# Swapping side chains on a minibinder for VapC38

The target is the ribonuclease VapC38 from Mycobacterium tuberculosis: MALLDVNALVALAWDSHIHHARIREWFTANATLGWATCPLTEAGFVRVSTNPKVLPSAIGIADARRVLVALRAVGGHRFLADDVSLVDDDVPLIVGYRQVTDAHLLTLARRRGVRLVTFDAGVFTLAQQRPKTPVELLTIL

The starting design is a minibinder of 75 residues: GRREYSDRELATIFIAAAQLYRASGGRSELARRAAERLERRMDPDLLDDASYAAGFRLDMTPEEKERAAEEFLRS

Computed backbone of the complex, before any changes:
Amino acid sequence: MALLDVNALVALAWDSHIHHARIREWFTANATLGWATCPLTEAGFVRVSTNPKVLPSAIGIADARRVLVALRAVGGHRFLADDVSLVDDDVPLIVGYRQVTDAHLLTLARRRGVRLVTFDAGVFTLAQQRPKTPVELLTIL
Amino acid sequence: GRREYSDRELATIFIAAAQLYRASGGRSELARRAAERLERRMDPDLLDDASYAAGFRLDMTPEEKERAAEEFLRS
């Protein structure tokens, strides 16, 4: 079971993304073993996909929601309810605002016994604060 | 007067800088400096979205990306 963070979801959904081929390869091999979204990752996906300030090819809200419905219909999908508070004792030490979402998603993945799949190597810094943290980094080198 | 940058312009320059930095194998000082200054200037929500969008292809040549980063650093 693998929780895809926002950058993995965006890469999966958009063929214009430089990581699209890599995440498609991973998804083809792994989705039937179980893959997940959660409230934060779905919200992030819709927000990025519809934000013309960062994406000139941004789509409308209705279209982004249809894409999300289609993604969730792929076999092996599970929606993870979110019970993480950033003041909980099992949240790793956050040293700056850029780590807040990473720490949240990492904590959720750990609590659910799932791996966090990401292209962001910075997540490993947080993961190394505790042994047995389940993170899968998809790098392109 | 000094040039004012819209949110879309800031996000575009940030994405361009991120792509230049990656393309250089982390060796571009221009890209690093531009990205660091943009991170301090952008709203956190805009920065988050731009960071997640940094993998999207821009309609800019590498030279255009460099020029945009240089112009931003001079402003």
């Amino acid at each position: 079971m693998a929780l895809l963070d926002v950058n993995a979801l965006v890469a999966l959904a958009w063929d214009s993304h430089i990581h699209h081929a890599r995440i498609r390869e991973w998804f083809t091999a792994n989705a039937t073993l179980g893959w997940a979204t959660c409230p934060l990752t779905e919200a992030g996906f819709v927000r990025v996909s519809t934000n013309p300030k960062v994406l000139p090819s941004a789509i409308g809200i209705a279209d982004a929601r249809r894409v999300l419905v289609a993604l969730r219909a792929v076999g092996g999908h599970r929606f993870l309810a979110d019970d993480v508070s950033l003041v909980d004792d099992d949240v790793p030490l956050i040293v700056g605002y850029r780590q807040v979402t990473d720490a949240h998603l990492l904590t959720l993945a750990r609590r659910r016994g799932v791996r966090l799949v990401t292209f962001d190597a910075g997540v490993f810094t947080l993961a190394q604060q505790r042994p047995k943290t389940p993170v899968e980094l998809l790098t392109i080198l | 007067g000094r040039r004012e940058y819209s949110d879309r312009e800031l996000a575009t320059i940030f994405i361009a800088a991120a792509q230049l930095y990656r393309a250089s194998g982390g060796r571009s000082e221009l890209a690093r400096r531009a990205a660091e200054r943009l991170e301090r200037r952008m709203d956190p929500d805009l920065l988050d979205d731009a960071s997640y969008a940094a993998g999207f292809r821009l309609d800019m040549t590498p030279e255009e990306k460099e020029r945009a980063a240089e112009e931003f650093l001079r402003s």

The site mixes nonpolar surface with positive charge. Binder Y52 lies against target V6, N7 and V48, while binder F56 nestles among target V10, W14, H17 and L55. The binder's acidic D7, E39 and D49 form salt bridges with target K53, R98 and R47, respectively.

Every structure and binding outcome described here is computed, not measured. Each trial makes one or two swaps in the current lead, the best design so far, and is compared with it.

## Trial 1: R8A and Y52D

What happens with alanine at binder position 8, in helix 1, and aspartate at 52, in helix 3?

Prediction: Modelled binding is about unchanged, and the starting design remains the current lead. A8 only grazes target K53, where arginine packs. D52 keeps target V6 but loses tyrosine's contacts with N7 and V48. Elsewhere, binder E39 trades its salt bridge with target R98 for a backbone hydrogen bond. New contacts from binder R22 to target H19 and binder R57 to target S16 may offset the losses.

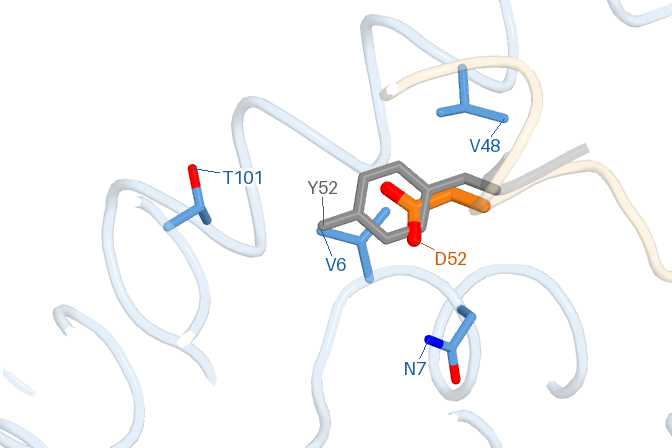
Y52D is shown with the old side chain in gray, the new one in orange, and target V6, N7, V48 and T101 in blue. In every panel, a dashed line is a polar contact in that particular model; a bond that most other predictions lack is treated as absent in the text.

## Trial 2: I13L and Y52E

How does glutamate at 52 fare alongside leucine at 13, in helix 1?

Prediction: Predicted binding is stronger, and both swaps enter the current lead. Longer than aspartate, E52 reaches both target V6 and V48, and it hydrogen bonds to the backbone of target N7. Position 13 has no lasting target contact before or after. That makes E52 the likelier cause, though the swaps are not tested separately.

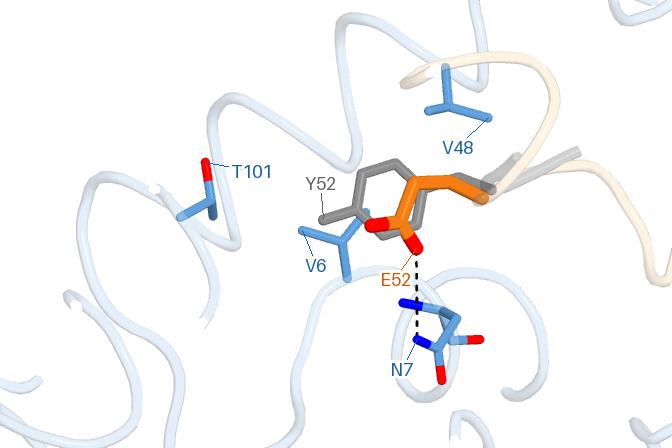
Y52E is shown beside target V6, N7, V48 and T101.

## Trial 3: A11F

What does phenylalanine do at position 11 of helix 1?

Prediction: The swap is strongly disfavored by the calculation and is dropped. The small A11 rests against target V54. With F11, the binder cannot be placed reliably, so there are no new contacts to read. The ring may be too large for the space.

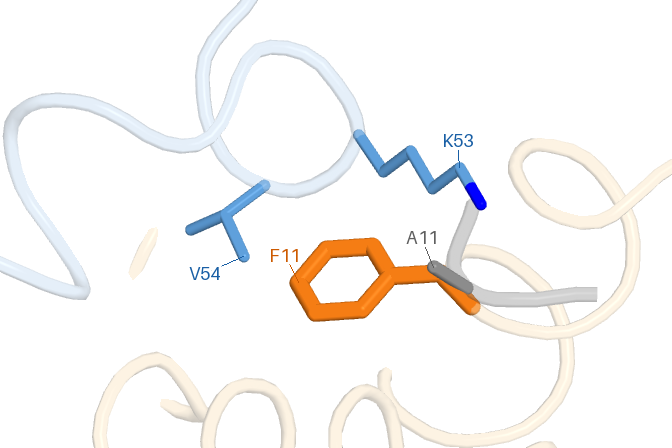
A11F is shown near target K53 and V54.

## Trial 4: D45E and E52W

What if helix 3 takes glutamate at 45 and tryptophan at 52?

Prediction: The computed effect is roughly neutral, so neither swap is kept. W52 covers target V6, G44 and V48 but gives up the hydrogen bond to N7. E45 makes a backbone hydrogen bond to target R47, whereas D45 has no stable contact. Packing grows around target Y97, R98 and V48, while binder D49 stops packing against target R47. Gains and losses may cancel.

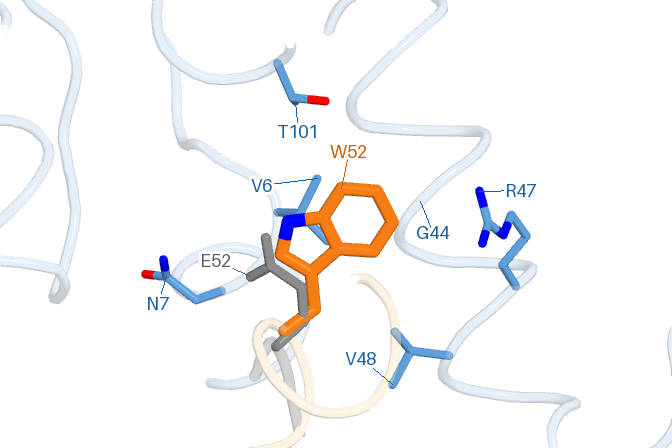
E52W is shown with target V6, N7, G44, R47, V48 and T101.

## Trial 5: R22E

How does reversing the charge at position 22 of helix 1 play out?

Prediction: The modelled interaction gets slightly stronger, and E22 is carried forward. Arginine leans on target L141, while glutamate hydrogen bonds to target H19. Binder R57 also settles against target I18. A carboxylate is a good acceptor for a histidine NH, which may explain the small gain.

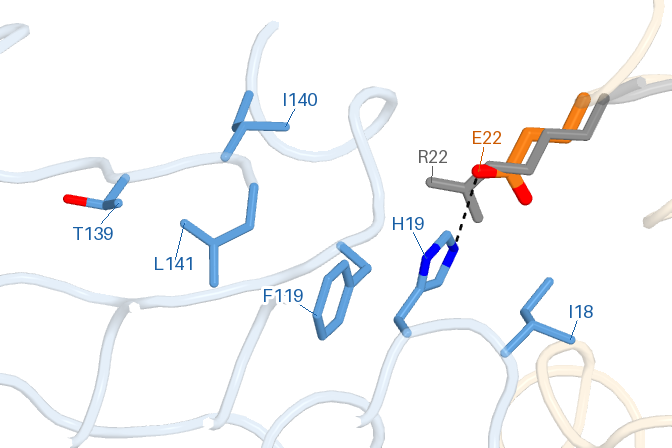
R22E is shown with nearby target residues, including I18, H19, T139 and L141.

## Trial 6: E52R

What about a positive charge at 52?

Prediction: Computed binding stays about level, and E52 remains. Arginine also packs against target V6 and V48, and it hydrogen bonds to target T101 instead of N7. A few contacts shift elsewhere. Since either charge is tolerated, packing by the side chain's carbon stem may matter more than the charge at its tip.

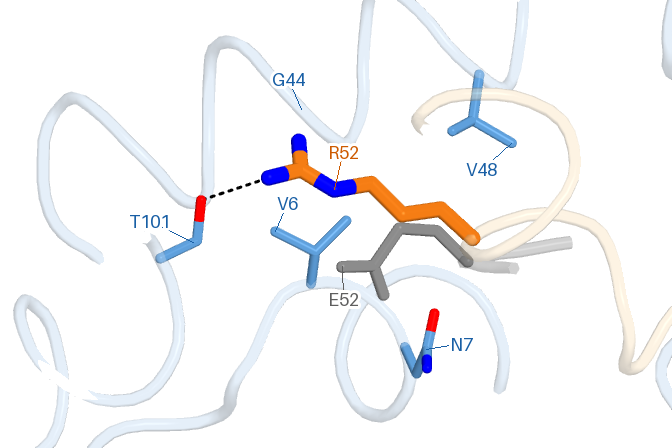
E52R is shown among target V6, N7, G44, V48 and T101.

## Trial 7: R57F

What follows when the binder's loop residue R57 becomes phenylalanine?

Prediction: Predicted binding is reduced, so arginine stays. F57 preserves the backbone hydrogen bond with target S16 but loses the packing against target I18. Next door, binder F56 leaves target V10 and H17 and touches S16. Disturbing that well-surrounded ring plausibly outweighs the contacts that binder Q19 and E22 gain.

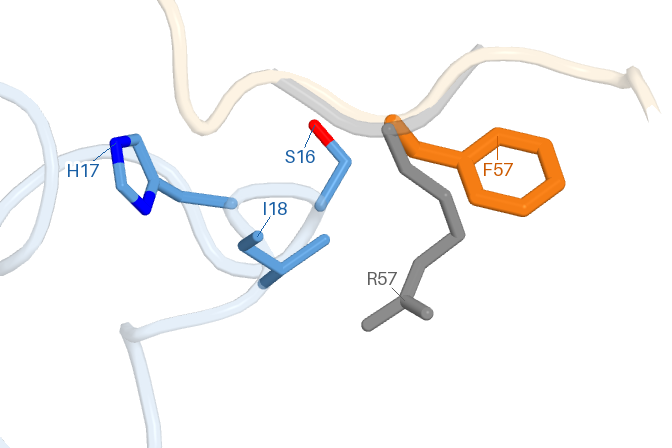
R57F is shown alongside target S16, H17 and I18.

## Trial 8: I15V and G55Y

How do valine at 15, in helix 1, and tyrosine at 55, in the loop, fare together?

Prediction: The predicted effect is negative, and the pair is discarded. V15 loses isoleucine's faint contact with target V54. Y55 retains the backbone hydrogen bond with target I18 and adds packing against H17 and H19, while binder R57 slips off target I18. These contacts do not clearly explain the decline. The loop may need glycine's backbone freedom, but either swap could be responsible.

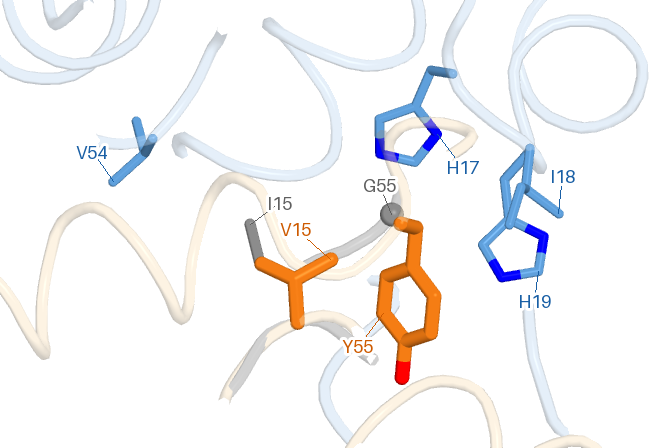
G55Y and I15V are shown with target H17, I18, H19 and V54.

## Trial 9: E39K

What does lysine do in place of glutamate at position 39 of helix 2?

Prediction: Predicted binding is essentially unchanged, and the current lead keeps E39. Lysine loses the salt bridge with target R98 but still lies against that residue. The charge pair apparently contributes little, as often happens when water competes for it.

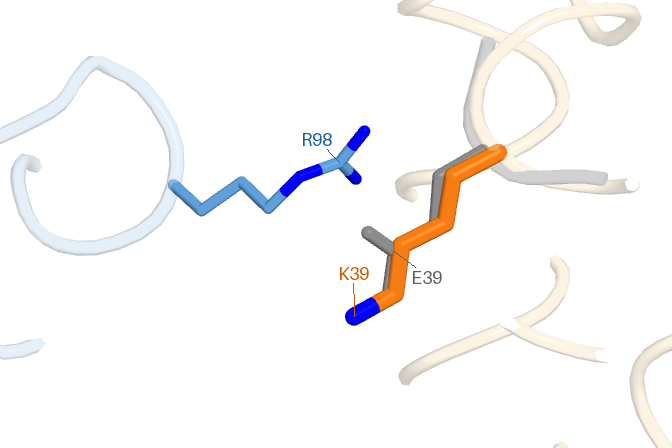
E39K is shown next to target R98.

## Trial 10: D45E and A53G

What comes of pairing glutamate at 45 with glycine at 53, both in helix 3?

Prediction: The calculation shows no clear preference, and neither swap is adopted. Position 45 has no persistent target contact in either version. A53 packs against target V54, while G53 only brushes target N7, V48 and V54. Binder A11 and D49 also lose target V54, perhaps balanced by new backbone hydrogen bonds from binder E39 and E52.

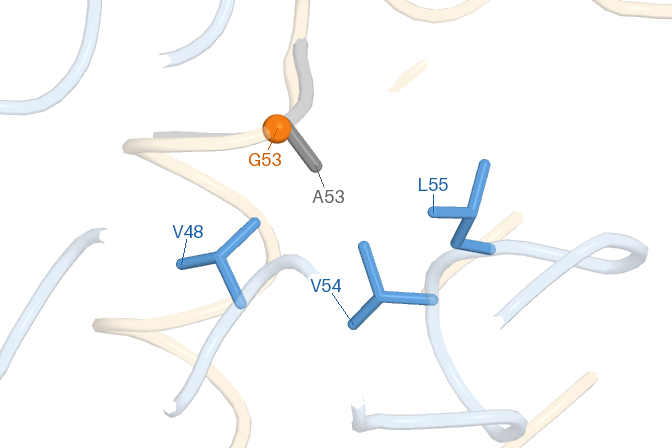
A53G is shown near target V48, V54 and L55.

## Trial 11: E52W

How does tryptophan at 52 do as a single swap?

Prediction: It is slightly favored by the calculation and joins the current lead. The broad ring keeps target V6 and V48 and extends over G44, which seems to repay the lost hydrogen bond to N7. Trial 4 differs in carrying D45E and lacking R22E, and either difference might hide so small a gain.

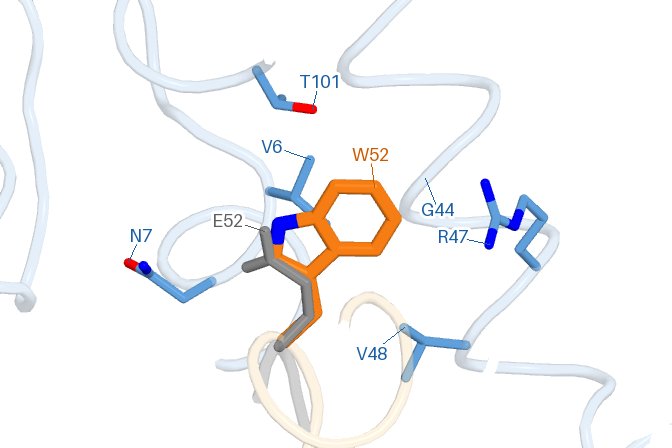
E52W is shown amid target V6, N7, G44, R47, V48 and T101.

## Trial 12: A11Y and L47V

What happens with tyrosine at 11 and valine at 47, in helices 1 and 3?

Prediction: The modelled interaction gets weaker, and both swaps are dropped. V47 touches target Y97 and R98, as leucine does. Y11 reaches target K53 as well as V54. Despite some new contacts, helix 3 loses the salt bridge from D45 to target R47, the packing of L46 against target K53 and the hydrogen bond from D49 to target N51. Crowding at 11 would fit trial 3, although L47V may contribute.

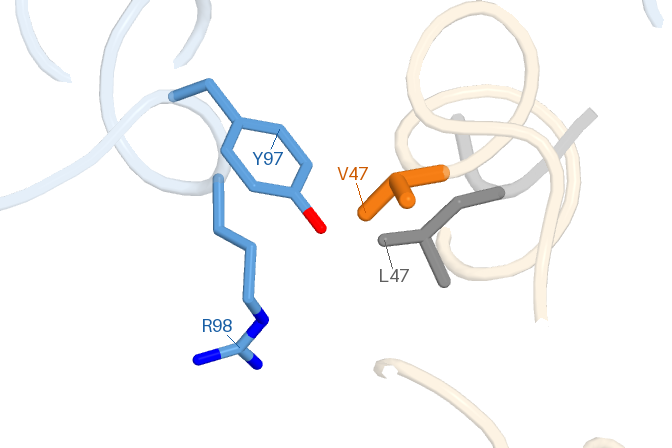
L47V is shown beside target Y97 and R98.

## Trial 13: D45E

What does glutamate at 45 do on its own?

Prediction: Modelled binding holds about steady, so D45 stays. In the current lead, aspartate makes both a backbone hydrogen bond and a salt bridge with target R47. Glutamate keeps only the former, while binder P44 gains contact with target Y97. This salt bridge also looks dispensable.

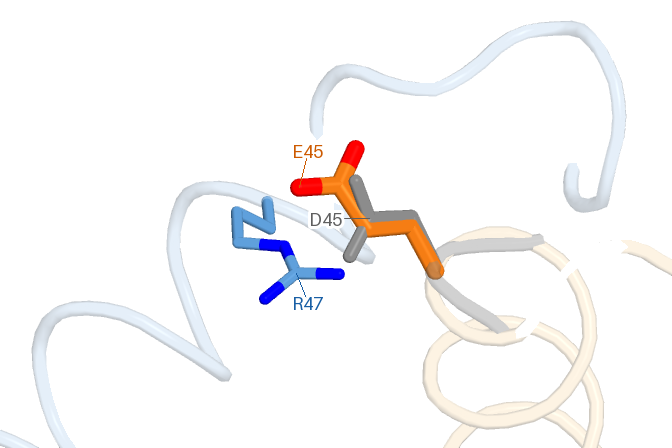
D45E is shown next to target R47.

## Trial 14: A53G and M60L

How does glycine at 53 fare with leucine at loop position 60?

Prediction: Predicted binding is improved, and both swaps are kept. G53 only skims target V48 and V54, giving up alanine's packing on V54. Binder F56 now reaches target V54, binder D49 shifts from target V54 to V48, and binder P44 meets target Y97. Removing a methyl group may let its neighbors settle closer. However, the pair containing A53G in trial 10 is neutral, and position 60, with no steady target contact either way, could act through the binder's fold. Neither swap can take sole credit.

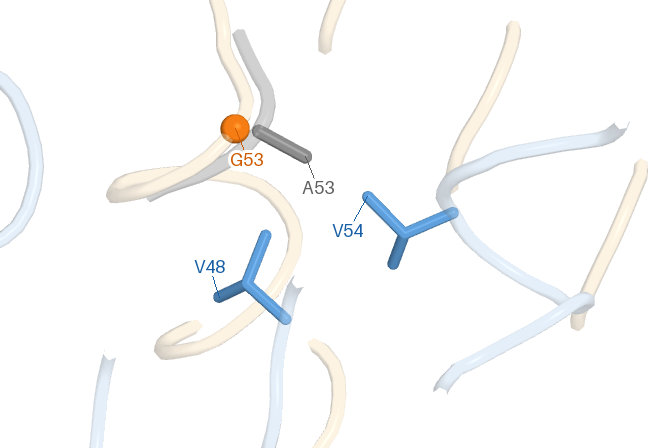
A53G is shown with target V48 and V54.

## The design with I13L, R22E, Y52W, A53G and M60L

The best design overall comes from trial 14, and its predicted binding is far stronger than the starting design's, with a confidently modelled interface.

Its sequence is: GRREYSDRELATLFIAAAQLYEASGGRSELARRAAERLERRMDPDLLDDASWGAGFRLDLTPEEKERAAEEFLRS

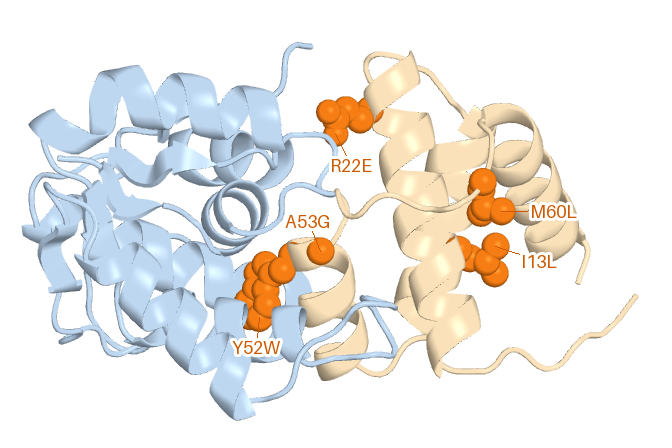
The whole final complex is shown with the target in pale blue, the binder in pale orange, and side chains that differ from the start as orange spheres.

## What VapC38 wants from a binder

The predictions favor aromatic side chains on the nonpolar surface. Binder F56, never swapped here, contacts target V10, W14, H17, V48, V54 and L55. Binder position 52 suits a side chain long enough to reach target V6 and V48. Glutamate and arginine both serve, and tryptophan has a slight edge over glutamate.

Around this core, binder D7 and D49 pair with target K53 and R47, though their importance is untested. Glutamate at binder 22, near target H19, is mildly favored, while the salt bridges from binder 39 and 45 each appear optional. Binder L13, G53 and L60 are favored only as members of paired swaps.

The predictions argue against bulky rings at binder 11, where alanine fits, and against phenylalanine in place of binder R57. They also suggest, less firmly, keeping binder G55. The loop holding G55 and R57 hydrogen bonds to the target backbone at I18 and S16, and swaps that unseat binder F56 between them look best avoided.